Side-chain replacements in a minibinder against a DUF4352 domain-containing protein

The surface covered by this binder consists of beta-strand edges, the largely hydrophobic side chains between them, and a few neighboring loops. It belongs to a DUF4352 domain-containing protein from an unclassified Frondihabitans, and the sequence shown may be just one domain of that protein. The binder has 63 residues. All structures and binding effects described here are computed predictions, not measurements.

Target sequence: MHVSDIQSVEGKGNGIGEISGPAIRFDVTVTNDGSTAVALDTAVVNVTSGAAKTPADELVSVRTGFPTSVAPGKSATAVYTFTLAKADRKDVGISFDYRAGTPVVAFTGNVPD

Starting binder sequence: GNLIIEVEVPHDPNEPWYVEVVLPDDEEYEYWYEWDAEELEEGYIRLTVYFFKRKKGEEEEEN

In the starting model, the binder's first strand forms backbone hydrogen bonds with target T29 and T31, and its second strand does the same with target V104, A106 and T108. Side chains from these strands and from the fourth meet target residues that include V28, V30, F96, V105 and F107. Each mutant is made from the best design so far and compared with it, and every replacement is in the binder.

Mutant 1. V22T changes a second-strand residue whose backbone is hydrogen-bonded to target V104. The replacement is predicted to be harmless, with no real gain, and the starting design stays in place. T22 keeps the same bond. Threonine has nearly the shape of valine, and a contact made through the main chain probably cares little whether a methyl group becomes a hydroxyl.

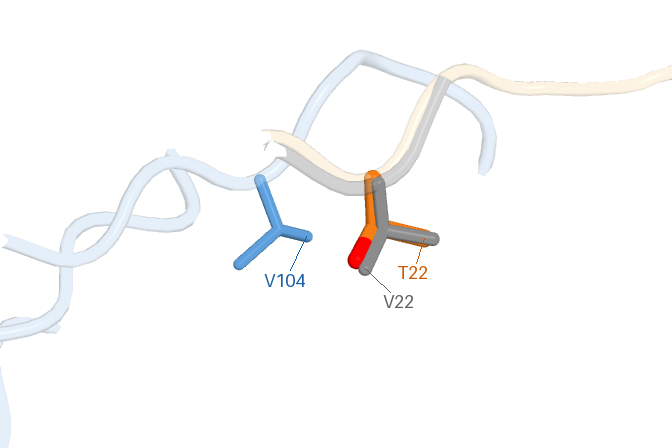
V22T beside target V104, with the old side chain in gray, the new one in orange and target residues in blue. In every panel, a dashed line is a polar contact in that particular model; the text goes by what most predictions agree on, which may be fewer bonds.

Mutant 2. N2L/V22T combines that threonine with a replacement in the first strand, where N2 makes backbone hydrogen bonds to target D33 and G34. This mutant ranks about level with the starting design and is not carried forward. Both positions keep their bonds, and binder G1 adds one to target D33. Main-chain pairing again seems to tolerate a change in side-chain polarity.

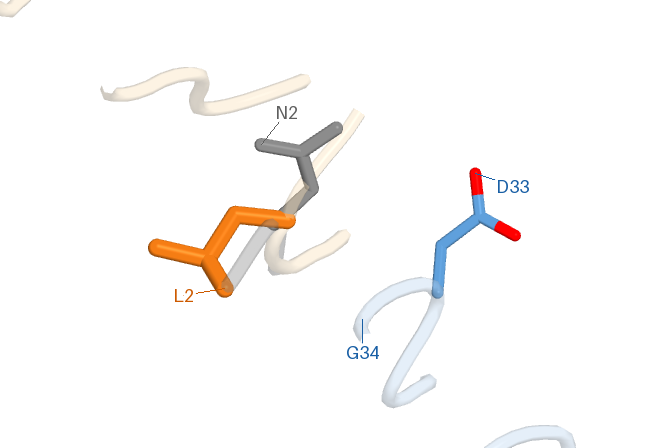
N2L with target D33 and G34.

Mutant 3. E15Y replaces a loop glutamate that forms a hydrogen bond with target N110. The change is computed to be neutral and is not kept. The tyrosine rests against N110 instead, while binder W17 loses its hydrogen bond to the N110 backbone and binder V7 loses contact with target V28. The new packing may offset these losses, or they may matter little.

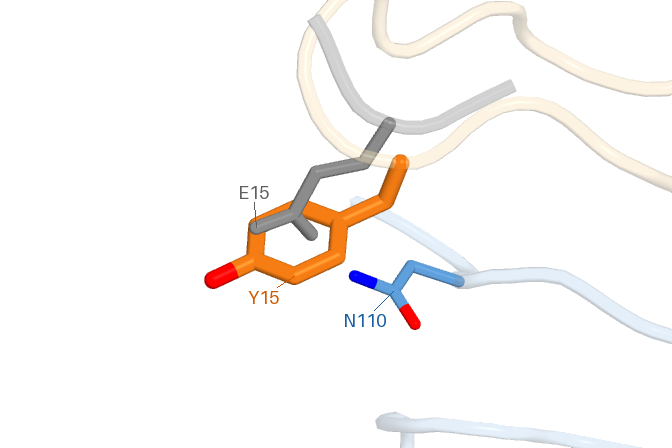
E15Y next to target N110.

Mutant 4. L47V shortens a fourth-strand side chain that lies against target F107. The result is a poorer predicted binder, and the leucine stays. Valine hardly reaches the aromatic ring. Binder I5 and V7 also lose contact with F107, although binder V9 shifts onto it from target I6. The length of leucine probably helps hold together the hydrophobic cluster around this ring.

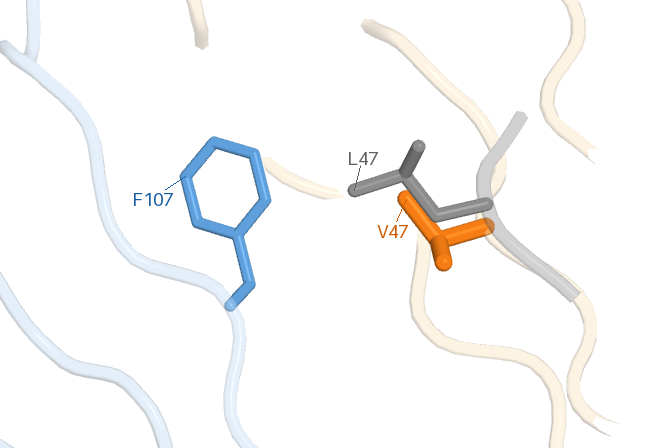
L47V with target F107.

Mutant 5. V22T/Y31W pairs the threonine opposite target V104 with a replacement in the third strand, where Y31 has no lasting contact with the target. The mutant ranks higher and becomes the best design so far, with both replacements carried forward. W31 lies against target T102 and P103, and binder I4 gains a contact with target D33. Since V22T alone made no difference, the tryptophan is the likely source of the gain. Its larger ring system appears to reach a target loop that tyrosine could not, and proline is a common packing partner for aromatic rings.

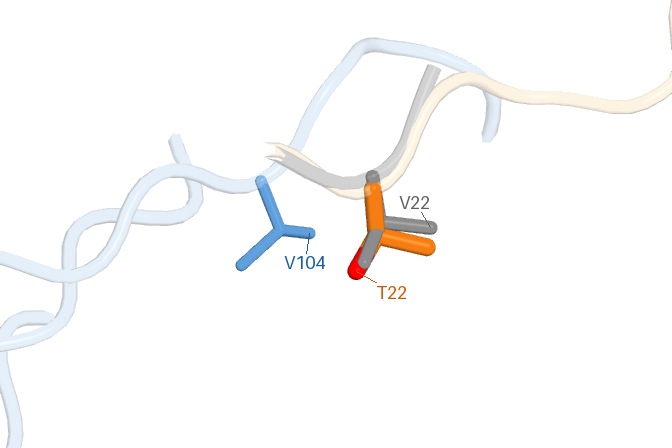
V22T, one replacement of the pair, with target V104.

Mutant 6. I5L moves the branch point of a first-strand side chain that touches target V30, F96 and F107. It is predicted to be very harmful and is discarded. L5 retains F96 but trades V30 and F107 for target M1 and V105, also forming a backbone hydrogen bond with M1. Along the same strand, binder L3, I4 and V7 lose contact with target N32, T31 and V28, respectively. The two isomers are equal in size, so shape is the likely cause. Isoleucine branches at the beta carbon, which favors a strand conformation, whereas leucine carries its bulk farther out.

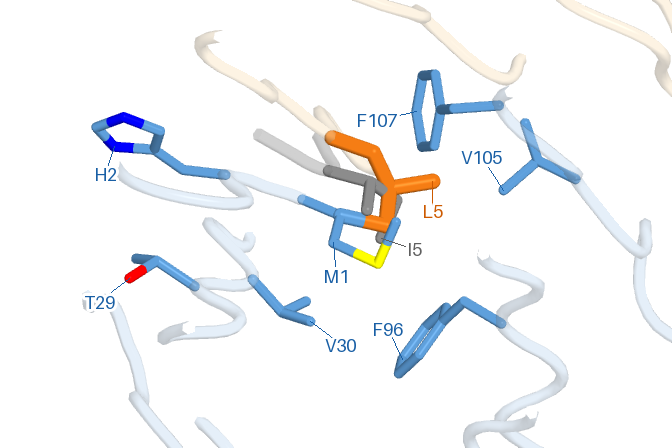
I5L among target M1, H2, T29, V30, F96, V105 and F107.

Mutant 7. L3F/I5F puts aromatic rings at two first-strand positions. Binder L3 touches target V30, N32, V38 and Y98, and binder I5 touches target V30, F96 and F107. The pair ranks far lower, and neither replacement is kept. F3 gives up N32, while F5 gives up V30 and reaches target V28 and V105. Binder I4, V7 and E8 lose contacts too. The rings may crowd the strand out of its preferred position, but this mutant cannot show how much each contributes.

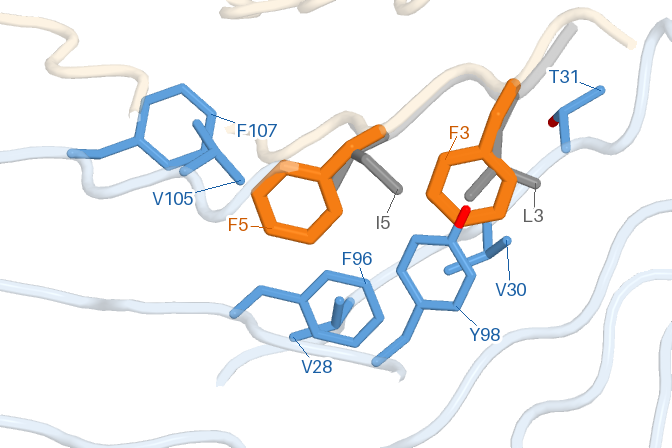
L3F and I5F with target V28, V30, T31, F96, Y98, V105 and F107.

Mutant 8. E6R/L47K introduces positive charge at binder E6, which pairs through its backbone with target T29, and at binder L47, which contacts target F107. The combination is computed to be unfavorable and is dropped. R6 keeps the backbone bond and K47 still touches F107, so the contacts alone do not explain the result. A charged group may suit the hydrophobic cluster poorly, though the arginine could also be responsible.

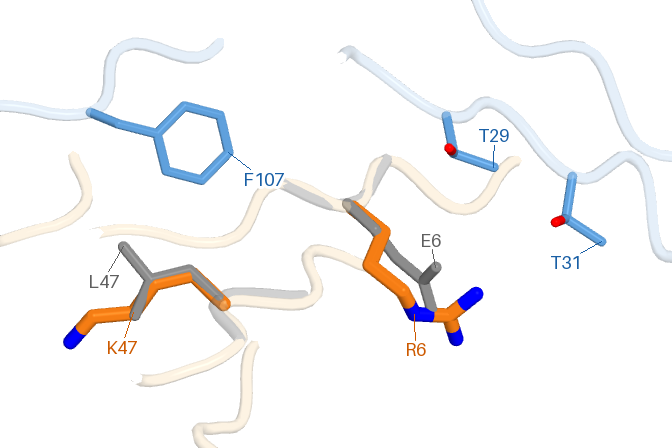
E6R and L47K with target T29, T31 and F107.

Mutant 9. I5V removes a methyl group from the side chain that meets target V30, F96 and F107. This mutant is a better predicted binder and takes over as the best design so far. V5 still touches F96 and F107 but no longer reaches V30, so the gain does not come from extra contact. Valine preserves the beta branch with less bulk, which may let the strand settle more comfortably. That reading also fits the poor results with leucine and with the phenylalanine pair.

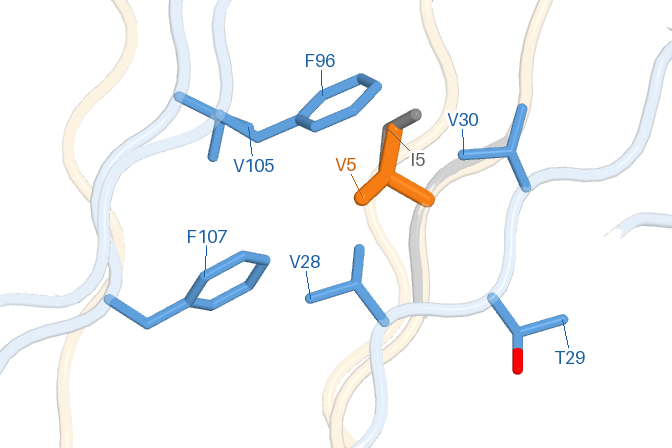
I5V among target V28, T29, V30, F96, V105 and F107.

Mutant 10. E8K/W17L alters the first strand and the loop after it. Binder E8 forms a hydrogen bond with target H2 and touches S4. Binder W17 spreads across target I6, I94 and the stretch from F107 to V111, and is hydrogen-bonded to the backbone of target N110. The mutant ranks much lower and is set aside. K8 lies against target H2 and V3 without the hydrogen bond, and L17 only grazes target T108 and G109. Leucine has neither the broad face nor the ring NH of tryptophan, which makes W17L the likelier cause, although E8K may contribute.

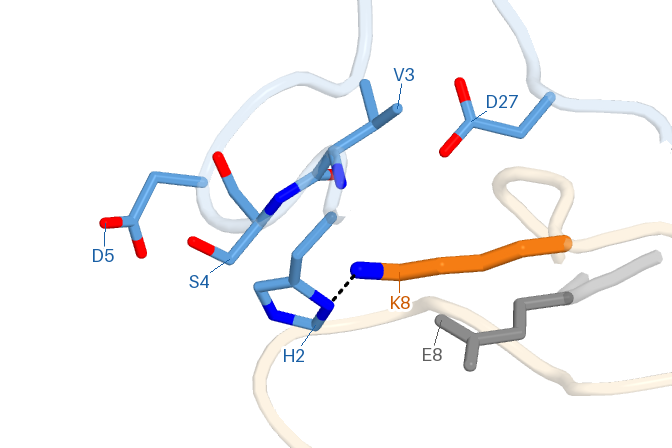
E8K near target H2, V3, S4, D5 and D27.

Mutant 11. V5L/P16A replaces the valine that contacts target F96 and F107, along with a loop proline that only brushes target T108. Together they are predicted to be strongly harmful, and both are rejected. L5 adds target V105 to its contacts, while A16 remains at the fringe of the interface. Binder V7 loses target V28, as it did in mutant 6. That earlier result points to leucine at position 5 as the problem, but a looser loop without proline cannot be excluded.

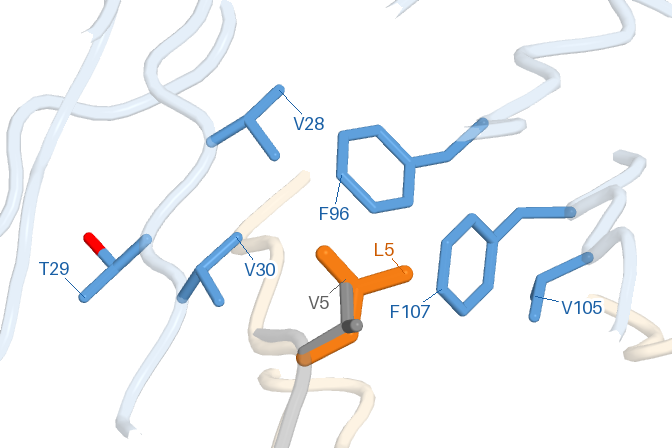
V5L among target V28, T29, V30, F96, V105 and F107.

Mutant 12. L23P changes the loop residue just after the second strand, where leucine rests against target P103. It gives a far poorer predicted binder, so L23 is retained. The proline makes no persistent contact with the target. Besides giving up the leucine's packing, it lacks a backbone NH and restricts the chain's angles, which may distort the exit from the strand.

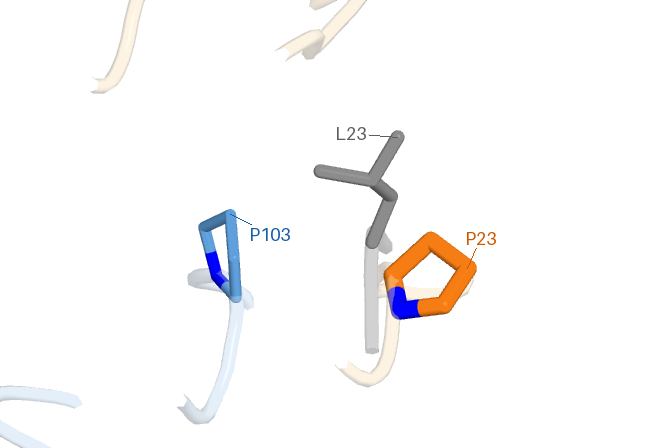
L23P with target P103.

Mutant 13. E20Y changes a second-strand residue that pairs through its backbone with target A106. The ranking is essentially unchanged, and the replacement is not adopted. Y20 keeps the pairing and touches target T108, but binder Y18 loses that same contact and binder V5 loses target F107. The new ring seems to redistribute packing without adding to it.

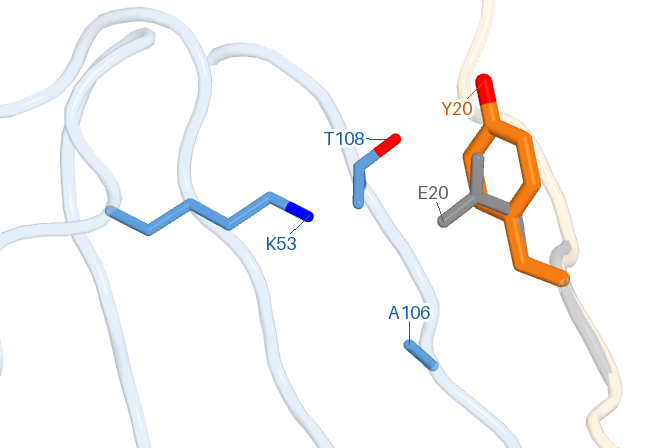
E20Y near target K53, A106 and T108.

Mutant 14. L3F/W17S enlarges the leucine that touches target V30, N32, V38 and Y98, and shrinks the tryptophan that covers target I6, I94 and F107 through V111. The pair is computed to be highly unfavorable and goes no further. F3 exchanges N32 for target F96, while S17 makes only glancing contact with target T108 and G109. Uncovering the surface beneath the tryptophan is a plausible cause, as in mutant 10. However, L3F was also part of mutant 7, and neither replacement is tested alone.

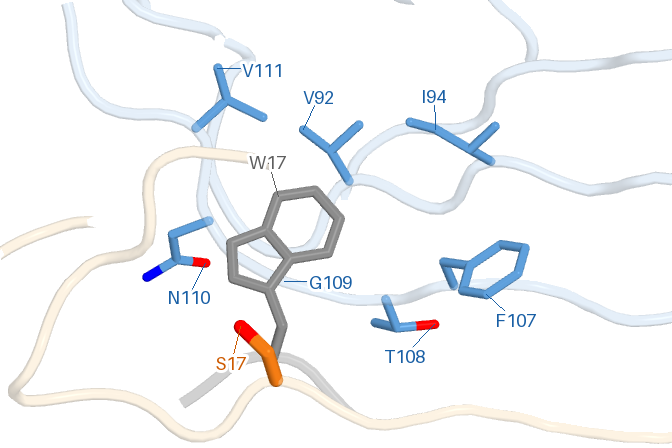
W17S with target V92, I94, F107, T108, G109, N110 and V111.

Mutant 15. G1S/E42D changes the binder's first residue, which just brushes target G34, and a loop glutamate with no regular target contact. The pair is predicted to be helpful, and this mutant becomes the best design so far. S1 lightly touches target D33 and G34, D42 lightly touches target M1 and H2, and binder E8 loses its packing against target S4. These marginal changes do not explain the gain, and neither replacement can be credited separately.

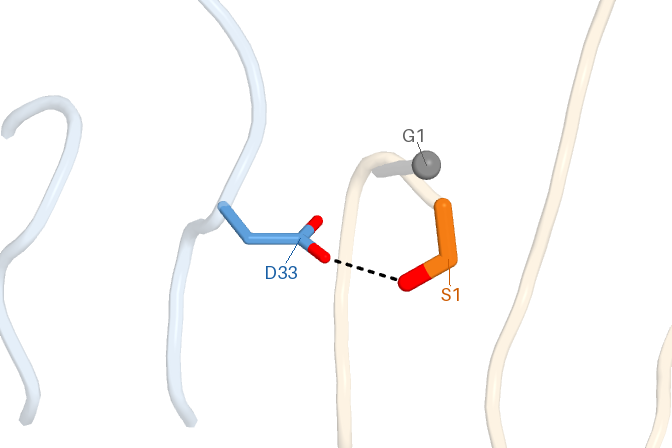
G1S next to target D33.

Mutant 16. E8Y/P10F places two aromatic residues in the first strand. In the current model, binder E8 forms a hydrogen bond with target S4 and sits near the like charge of target D5, while binder P10 contacts target P112. The mutant ranks far lower and is not kept. Y8 touches target V3 in place of the hydrogen bond, F10 reaches target D5 and I6 as well as P112, and binder V7 loses target V28. Removing the like-charge pair and adding ring contacts evidently do not suffice. The lost hydrogen bond, the added bulk or the loss of proline's rigidity could each be responsible.

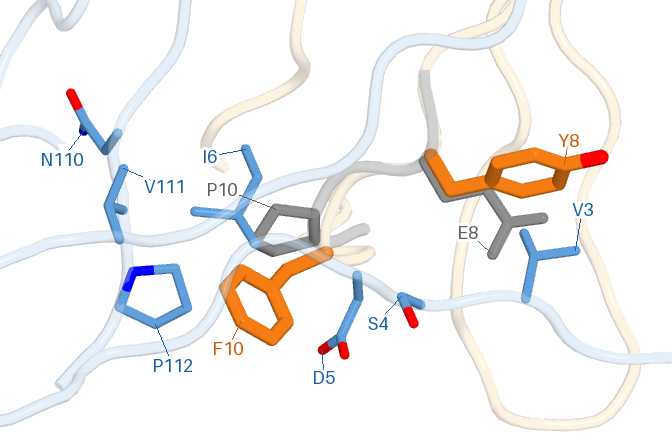
E8Y and P10F with target V3, S4, D5, I6, N110, V111 and P112.

The best design overall is mutant 15, which carries G1S/I5V/V22T/Y31W/E42D. It ranks far higher than the starting design, and its interface is predicted with confidence.

Final binder sequence: SNLIVEVEVPHDPNEPWYVEVTLPDDEEYEWWYEWDAEELEDGYIRLTVYFFKRKKGEEEEEN

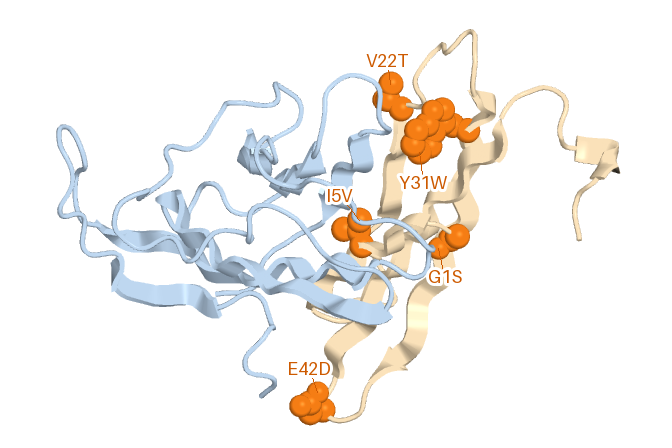
The whole final complex, with the target in pale blue, the binder in pale orange and the side chains that differ from the start as orange spheres.

The predictions favor a binder that pairs with both strand edges, at target T29 and T31 on one side and V104, A106 and T108 on the other, and fills the space between with well-fitted hydrophobic side chains. Binder position 5, against target F96 and F107, does best with a small beta-branched valine, and position 47 favors a leucine long enough to reach F107. At target P103, the models favor leucine at binder position 23 and tryptophan at 31. Binder W17, covering target I94 and F107 through V111, and binder L3, against target V30 and Y98, appear worth keeping, although they are only ever changed alongside other residues.

Binder positions 2, 20 and 22, which bond through the backbone, tolerate the replacements tried, as does position 15 in its loop. The predictions argue against leucine at 5, valine at 47 and proline at 23. With less certainty, they also disfavor small residues at 17, lysine at 47, and aromatic rings at first-strand positions 3, 5, 8 and 10.